# Swaps in a nanobody against ribosomal protein uS9

Target, small ribosomal subunit protein uS9 from Aliarcobacter butzleri: MAKVYATGRRKTSIAKVWLESGNGQLTINGQTLDAWLGGHESIKKRVMQPLNVAKQETSVNIIVKTLGGGYSAQADAARHGISRALVAFDEQFRTILKPYGLLTRDSRSVERKKFGKKKARKSSQFSKR

Starting binder, a nanobody of 126 residues: QVQLVESGGGLVQPGGSLRLSCAASGFEEAGGFLIRMGWFRQAPGQGLEAVAAISVSGRTTYYADSVKGRFTISRDNSKNTLYLQMNSLRAEDTAVYYCAASTRIGGFSAGSFDYWGQGTLVTVSS

Modelled complex:
């Protein structure tokens, strides 16, 4: 079966990501996500975000190898790499992931630029309303 | 619930053509979109055979060797409908044809598809 490869980056952190169909197993540097994170729930949510948005949490197996930086930068690199791996598996995931800024190295830049003019204003008003 | 409803089966002479359709509904409640759809068939006394499959983008397709060049799978995502154009039909194509779908990444084996239709009979006979 197809196994796809992608990289993600954040500052000096690089994540190498291998993705294939599976049952929801994810490892970073040979450890489960929970073991790698030591219980930091917010960092776990960032790594899992592309899978949650795409609703593929239990359908893929992912191996991540990170290099450089701290856990937060490595988590962002992994998030970016997982997002790109999903698109490599099927391009339709780009449509799902792009609005969340998950396909750029700095998701704040994409959201701030686009949503600060039109889409972010709409999202803010919707959440207030 | 996800529902898949096949249509277009029937009796056809060898060398003829048929177009199967599969209308999908209810997948929004399953929390996604149909990442993969496919056609499977079961001839009398035989096991289930993968015939063709297609990804949601349409860029990835699978065809069994026995049908390559004769069958074409396609989908219309605006109508949530899967098609199988069957040309140059042969007696060995006689089977019940099933539509299958999944909202998850996976392969093309029958076990990787979560949702199934009831089947439509195709008979190729003089």
């Amino acid at each position: 079966m197809a196994k796809v490869y992608a990289t993600g980056r954040r500052k000096t952190s690089i994540a190498k990501v291998w993705l294939e169909s599976g049952n929801g197993q994810l490892t970073i540097n040979g450890q489960t996500l929970d073991a790698w994170l030591g219980g930091h729930e917010s960092i776990k949510k960032r790594v899992m975000q592309p899978l949650n948005v795409a609703k593929q949490e239990t359908s893929v197996n992912i191996i991540v190898k990170t290099l450089g930086g701290g856990y937060s930068a490595q988590a962002d690199a992994a998030r970016h790499g997982i997002s790109r791996a999903l698109v490599a598996f099927d391009e339709q995931f780009r449509t799902i992931l792009k609005p969340y800024g998950l396909l750029t190295r700095d998701s704040r830049s994409v959201e701030r630029k686009k949503f600060g003019k039109k889409k972010a204003r709409k999202s803010s008003q919707f959440s207030k309303r | 619930q996800v529902q898949l409803v096949e249509s277009g089966g029937g009796l056809v002479q060898p060398g003829g053509s048929l177009r199967l359709s599969c209308a999908a509904s209810g997948f929004e409640e399953a929390g996604g979109f149909l990442i993969r759809m496919g056609w499977f068939r079961q001839a009398p006394g035989q096991g289930l055979e993968a015939v063709a499959a297609i990804s949601v983008s349409g860029r990835t397709t699978y065809y069994a060797d026995s049908v390559k060049g004769r069958f074409t799978i396609s989908r219309d995502n605006s109508k949530n409908t899967l098609y199988l154009q069957m040309n140059s039909l042969r007696a060995e194509d006689t089977a019940v044809y099933y539509c299958a779908a999944s909202t998850r990444i996976g392969g093309f084996s029958a076990g990787s598809f979560d949702y199934w239709g009831q089947g439509t009979l195709v008979t190729v006979s003089s």

All structures and binding effects here came from computation, not measurement. Residues were numbered sequentially along each chain, not by an antibody scheme.

The site combined a hydrophobic patch, made of the target's helical Phe89, Phe93 and Ile96 and strand residue Val60, with polar neighbours. Binder Ile105, in CDR3, lay against target Ser21, Gln56, Val60, Phe89 and Phe93. Binder Thr103 and Ile105 made backbone hydrogen bonds to target Gln56, and binder Arg104 rested on target Ser59. In CDR1, Phe33 met target Gln92 and Ile96, and Ile35 met target Phe93. In CDR2, Val56 leaned on target Gln92.

Each round made swaps in the working design, meaning the best binder up to that point.

## Round 1: Phe33Tyr/Thr60Phe/Phe108Tyr

Phe33Tyr/Thr60Phe/Phe108Tyr was predicted to render the binder more potent than the starting design. In CDR2, Thr60 had made no lasting contact, whereas Phe60 reached target Ala2 and Phe89. Binder Tyr33 kept the old ring's contacts with target Gln92 and Ile96, and CDR3 position 108 lost a faint touch on target Met1. Elsewhere, binder Leu34 gained a backbone hydrogen bond to target Gln92, and binder Arg104 left target Ser59.

A new ring covering nonpolar surface seemed the likeliest explanation, although no swap was tested alone. All three were carried forward.

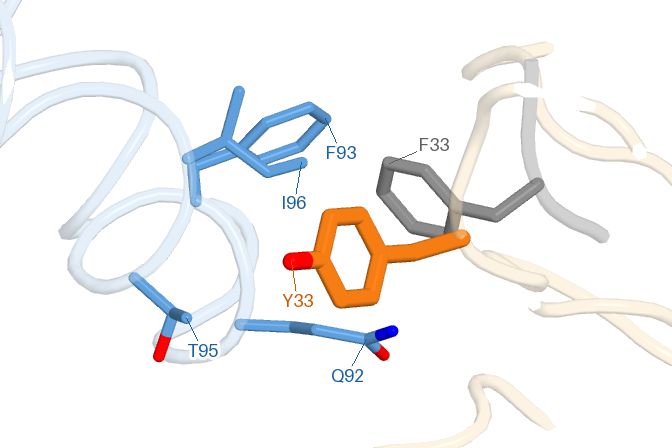
Phe33Tyr, with the old side chain in gray, the new one in orange, and target Gln92, Phe93, Thr95 and Ile96 in blue. Throughout, dashed lines are the polar contacts of just the one model drawn; the description keeps to bonds found in a majority of the models.

## Round 2: Leu34Ser

Introduced into the working design, Leu34Ser produced a loss in computed binding. Leu34, in CDR1, had made a backbone hydrogen bond to target Gln92, but the serine variant could not be placed reliably. Serine has the same backbone groups, so that bond did not explain the loss. Perhaps a bulky hydrophobic side chain helped to shape the loop. Leucine stayed.

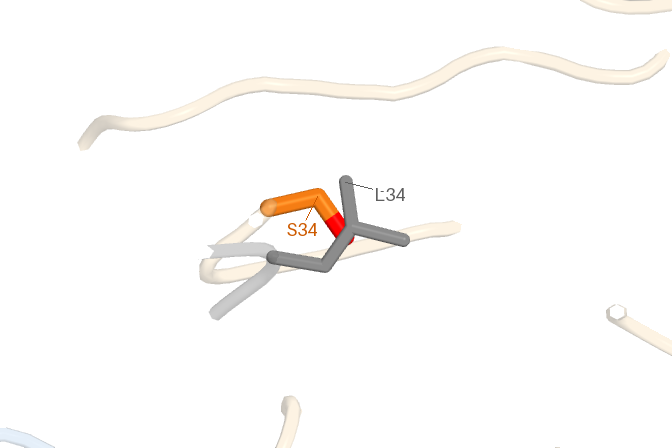
Leu34Ser, with no target residue near enough to be drawn.

## Round 3: Leu34Ser/Arg59Thr/Ile105Tyr

The Leu34Ser/Arg59Thr/Ile105Tyr variant was expected to bind far more weakly than the working design. Beforehand, binder Leu34 had bonded to target Gln92, Arg59 in CDR2 had hydrogen-bonded to the backbone of target Ala88, and binder Ile105 had sat among target Val60, Phe89 and Phe93. No trustworthy pose emerged afterwards.

The loss exceeded that of Leu34Ser alone, which implicated one or both of the other swaps. Tyrosine may have been too large for the space isoleucine occupied. None was kept.

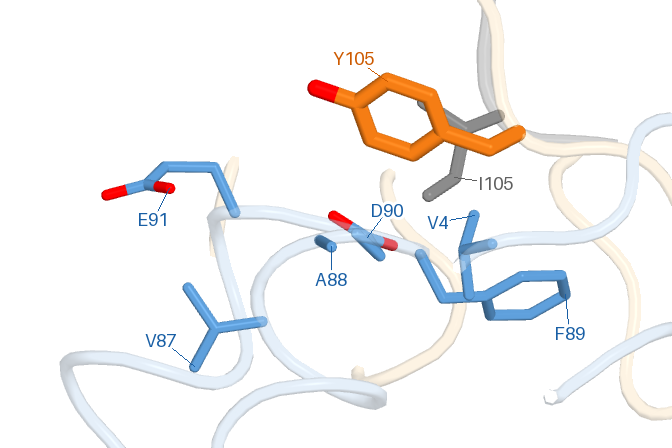
Ile105Tyr, with the old binder laid onto the new pose, near target Val4, Ala88, Phe89 and Asp90.

## Round 4: Tyr33Leu/Phe60Arg/Ile105Leu

When the binder carried Tyr33Leu/Phe60Arg/Ile105Leu, its predicted affinity fell steeply. The swaps removed the ring lying on target Gln92 and Ile96, put a charge where a ring had met target Ala2 and Phe89, and moved the branch point of the side chain in the hydrophobic patch. The new pose was too uncertain to read. Each change could have spoiled nonpolar packing, so none could be blamed alone, and the set was dropped.

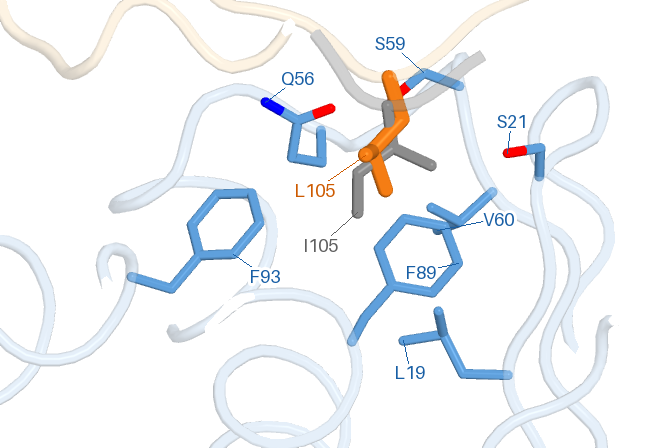
Ile105Leu among target Leu19, Ser21, Gln56, Val60, Phe89 and Phe93.

## Round 5: Ser57Lys/Phe60Ile

Here Ser57Lys/Phe60Ile lowered modelled binding. In the working design's CDR2, Ser57 had grazed target Asp90, and Phe60 had covered target Ala2 and Phe89. Lysine could in principle pair with the aspartate, but there was no dependable pose to show it. The long side chain may have crowded the loop, or isoleucine may have lacked the ring's reach. Both swaps were set aside.

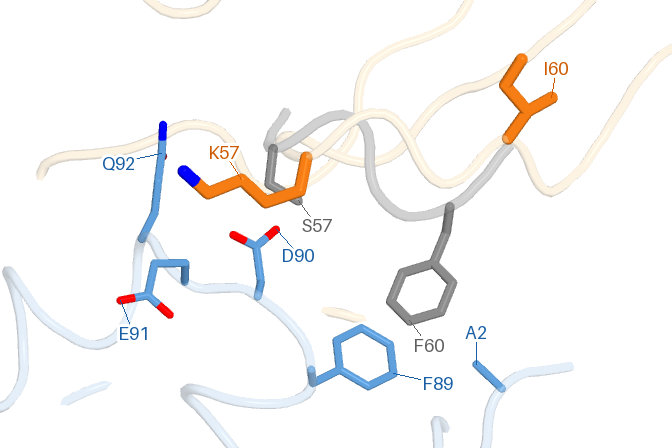
Ser57Lys/Phe60Ile beside target Ala2, Phe89, Asp90, Glu91 and Gln92.

## Round 6: Gly107Thr

Gly107Thr rendered the binder more potent than the working design, according to the prediction. Gly107, in CDR3, had only brushed target Ser21, while Thr107 settled against target Gly22. Because this swap came alone, the gain could be assigned to it. Threonine probably added a little contact surface, and its branched side chain may also have stiffened the loop. It joined the working design.

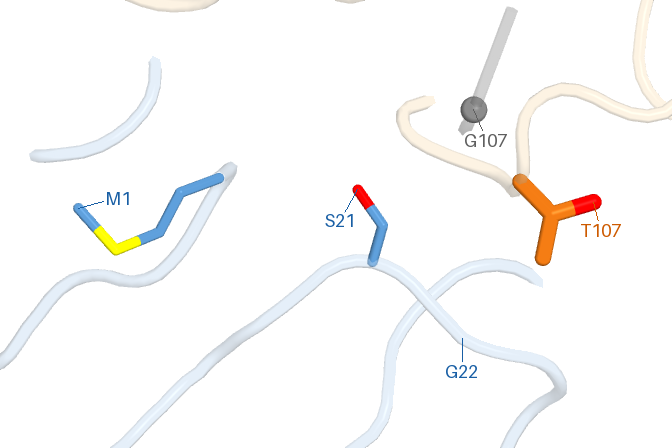
Gly107Thr next to target Met1, Ser21 and Gly22.

## Round 7: Val56Tyr/Arg59Lys

Placed in the working design, Val56Tyr/Arg59Lys produced essentially no net change in predicted binding. Binder Val56 had by now only skimmed target Asp90 and Gln92, whereas Tyr56 made a backbone hydrogen bond to the first and lay against the second. Binder Lys59 preserved arginine's bond to the backbone of target Ala88.

Binder Ser57 gained a backbone bond to target Asp90, and binder Ile35 and Thr107 reached target Gln92 and Met1, respectively. However, binder Leu34 lost its bond to target Gln92, and binder Phe60 lost a contact it had acquired with target Val4. These changes may have cancelled, and the pair was not adopted.

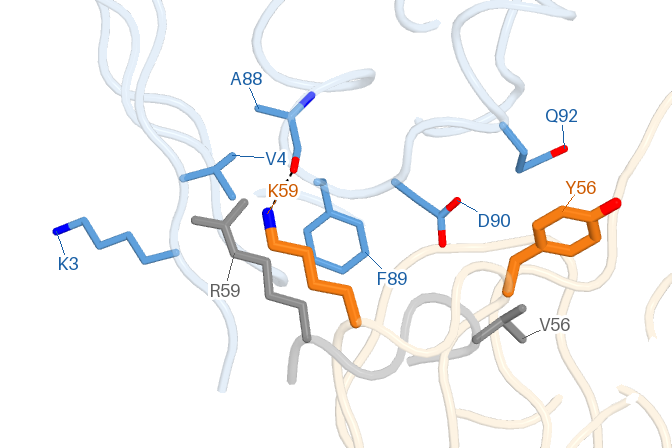
Val56Tyr/Arg59Lys with target Val4, Ala88, Phe89, Asp90 and Gln92.

## Round 8: Phe60Tyr/Thr107Asp

The Phe60Tyr/Thr107Asp variant showed weaker computed binding than the working design. Binder Tyr60 kept target Phe89 but gave up target Ala2 and Val4, instead touching target Ala88 and bonding to its backbone. Binder Arg59 lost its own bond there, and binder position 107 moved from target Gly22 to Met1.

The pose shifted, bringing binder Tyr33, Val56 and Ser57 against target Lys55, Gln92 and Glu91, respectively. The hydroxyl's need for a polar partner may have drawn the ring from its seat, though the new charge could also have contributed. Neither swap was retained.

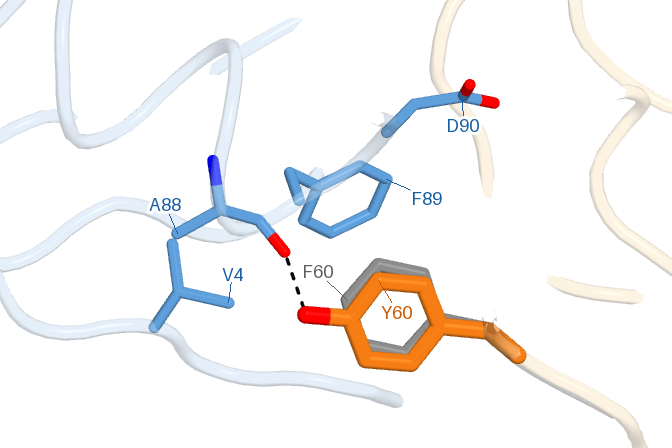
Phe60Tyr, with the old binder laid onto the new pose, near target Val4, Ala88, Phe89 and Asp90.

## Round 9: Arg59Asp/Phe60Ile

With Arg59Asp/Phe60Ile, the binder's expected affinity fell below that of the working design. Binder Asp59 lost the hydrogen bond to target Ala88 and sat near the like charge of target Asp90. Binder Ile60 touched target Met1 in place of Ala2, Val4 and Phe89. In the altered pose, CDR1 picked up target Ala54 and Lys55 but lost its backbone bond to target Gln92.

Charge repulsion and the missing ring were both plausible causes. The working design stood.

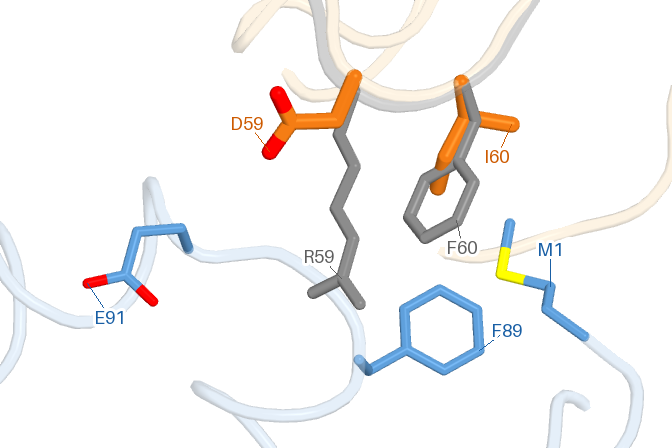
Arg59Asp/Phe60Ile, with the old binder laid onto the new pose, near target Met1, Phe89 and Glu91.

## Round 10: Val56Ser/Thr103Gly/Ile105Arg

Here Val56Ser/Thr103Gly/Ile105Arg sharply lowered predicted binding. Binder Val56 had made only light contact, but in CDR3 both Thr103 and Ile105 had held target Gln56 through backbone hydrogen bonds, with Ile105 also covering the hydrophobic patch. The variant found no convincing position on the target. Burying arginine's charge among phenylalanines would probably be costly, and glycine may have loosened the loop. All three swaps were discarded.

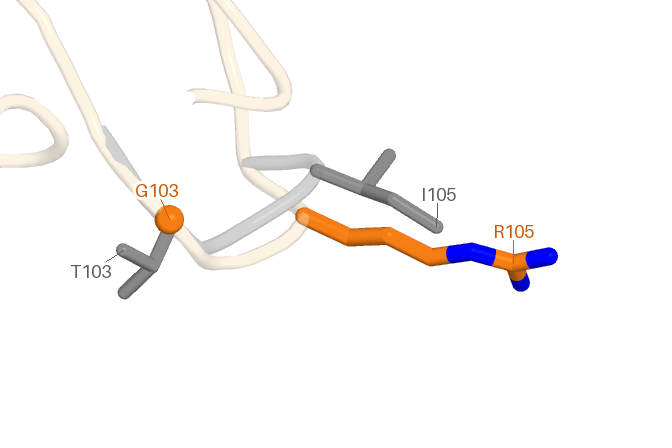
Thr103Gly/Ile105Arg, with the old binder laid onto the new pose and no target residue near enough to be drawn.

## Round 11: Ser55Thr/Val56Tyr/Thr61Ile

Ser55Thr/Val56Tyr/Thr61Ile was predicted to make the binder far more potent than the working design. Within CDR2, Thr55 reached target Phe89, where serine had made no stable contact. Binder Tyr56 again made a backbone bond to target Asp90 and lay on target Gln92, while binder position 61 stayed clear of the target. Binder Ser57 gained backbone and side-chain hydrogen bonds to target Asp90, although binder Leu34 lost its bond to target Gln92.

Val56Tyr had brought no net gain alongside Arg59Lys, so the accompanying swaps seemed to matter. Threonine's extra methyl group may have seated the loop on the hydrophobic surface and aligned its polar groups. All three were carried forward.

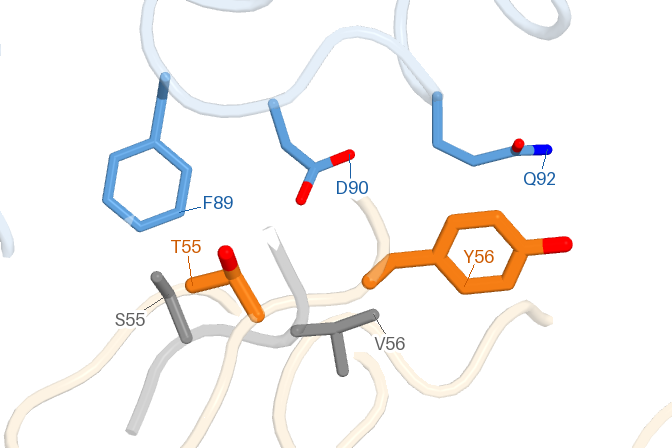
Ser55Thr/Val56Tyr beside target Phe89, Asp90 and Gln92.

## Round 12: Gly32Leu/Tyr33Gly/Tyr56Gly

Introduced into the working design, Gly32Leu/Tyr33Gly/Tyr56Gly produced a loss in modelled binding. In CDR1, Leu32 took over Tyr33's contact with target Ile96, while Gly33 scarcely reached target Gln92. Binder Gly56 kept the backbone bond to target Asp90 but no longer covered target Gln92.

Binder Leu34 regained its backbone bond, and binder Ile35 met target Phe89 and Asp90. Against that, binder Ser57 lost its side-chain bond to target Asp90, and binder Ile105 its packing against target Gln56. Removing the rings probably cost both surface and rigidity. The swaps were not kept.

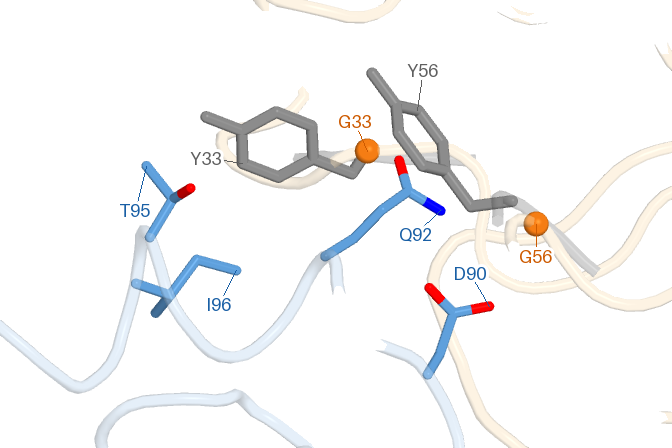
Tyr33Gly/Tyr56Gly with target Asp90, Gln92, Thr95 and Ile96.

## Round 13: Leu34Ile/Arg36Met

The Leu34Ile/Arg36Met variant was expected to bind slightly more strongly than the working design. Neither CDR1 residue had been in steady contact with the target. Ile34 restored the backbone bond to target Gln92, while Met36 remained uninvolved. Binder Gly31 gained a backbone bond to target Lys55, and binder Tyr33 slipped off target Gln92. A small adjustment of the loop may have accounted for the edge, and both swaps were adopted.

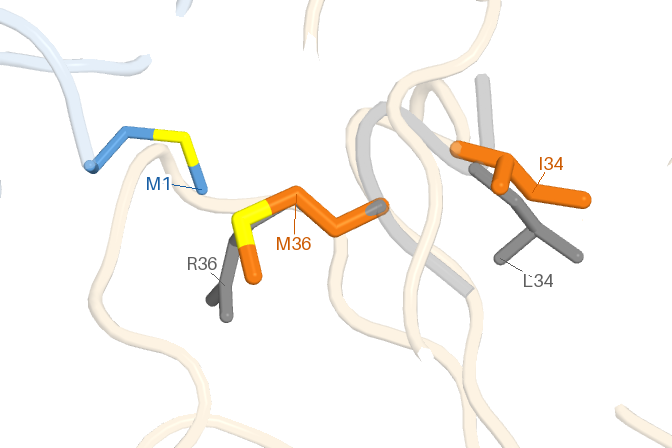
Leu34Ile/Arg36Met with target Met1.

## Round 14: Met36Phe/Arg59Lys

When the binder carried Met36Phe/Arg59Lys, its computed affinity dipped slightly below the working design's. Binder Phe36 reached target Met1, which methionine had not. Binder Lys59 kept the bond to the backbone of target Ala88 but lacked the packing arginine had by then made there, and binder Phe60 lost target Val4. The new contact at the chain's end may not have repaid those losses. The pair was left out.

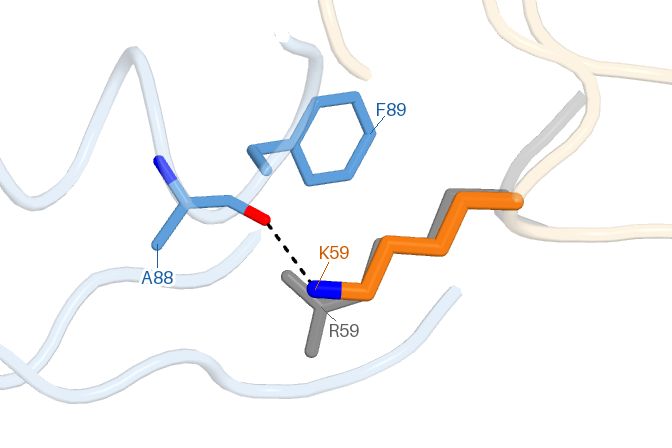
Arg59Lys beside target Ala88 and Phe89.

## Round 15: Met37Gln/Arg59Lys

Here Met37Gln/Arg59Lys raised predicted binding above that of the working design. Position 37, in CDR1, made no lasting target contact before or after. Binder Lys59 again kept the hydrogen bond to target Ala88 without arginine's packing. The contacts did not explain the gain. Since Arg59Lys had also appeared in neutral and slightly unfavorable pairs, an indirect effect of Gln37 was possible but unproven. Both swaps were kept.

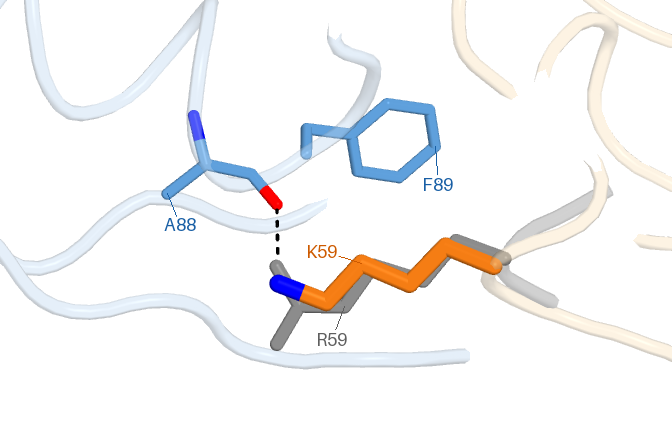
Arg59Lys with target Ala88 and Phe89.

## The final design

Round 15 gave the best design overall: QVQLVESGGGLVQPGGSLRLSCAASGFEEAGGYIIMQGWFRQAPGQGLEAVAAITYSGKFIYYADSVKGRFTISRDNSKNTLYLQMNSLRAEDTAVYYCAASTRIGTYSAGSFDYWGQGTLVTVSS

It carried Phe33Tyr/Leu34Ile/Arg36Met/Met37Gln in CDR1, Ser55Thr/Val56Tyr/Arg59Lys/Thr60Phe/Thr61Ile in CDR2, and Gly107Thr/Phe108Tyr in CDR3. It was predicted to bind far better than the starting nanobody, with a confidently modelled interface.

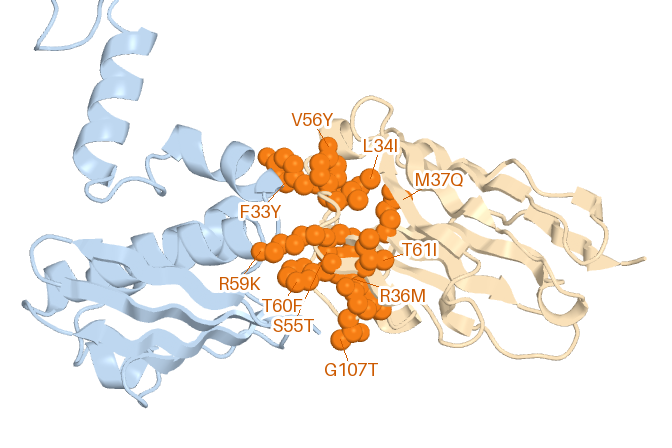
The whole final complex, with the target in pale blue, the binder in pale orange, and side chains that differ from the start as orange spheres.

## What this target wanted

The predictions favored hydrophobic side chains around target Phe89 and Phe93. On the binder, that meant isoleucine at 105 and 35, threonine at 55, and phenylalanine at 60, reaching across to target Ala2 and Val4. Binder tyrosines at 33 and 56 covered target Ile96 and Gln92. Threonine at binder position 107 was the only gain traced to a single swap.

They also favored hydrogen bonds, mostly involving backbone, around that core: CDR1 to target Lys55 and Gln92, CDR2 to target Asp90 and Gln92, and CDR3 to target Gln56. The binder side chains that suited this network were leucine or isoleucine at 34, a small serine at 57, and a long positive donor, lysine or arginine, at 59 for the backbone of target Ala88.

The predictions disfavored serine at binder position 34 and every variant that replaced binder Ile105 or Phe60, even conservatively. An acid at 59, near target Asp90, and glycines in place of the binder tyrosines at 33 and 56 also fared poorly. Apart from Leu34Ser, these warnings came from combined swaps, so each one's share remained uncertain.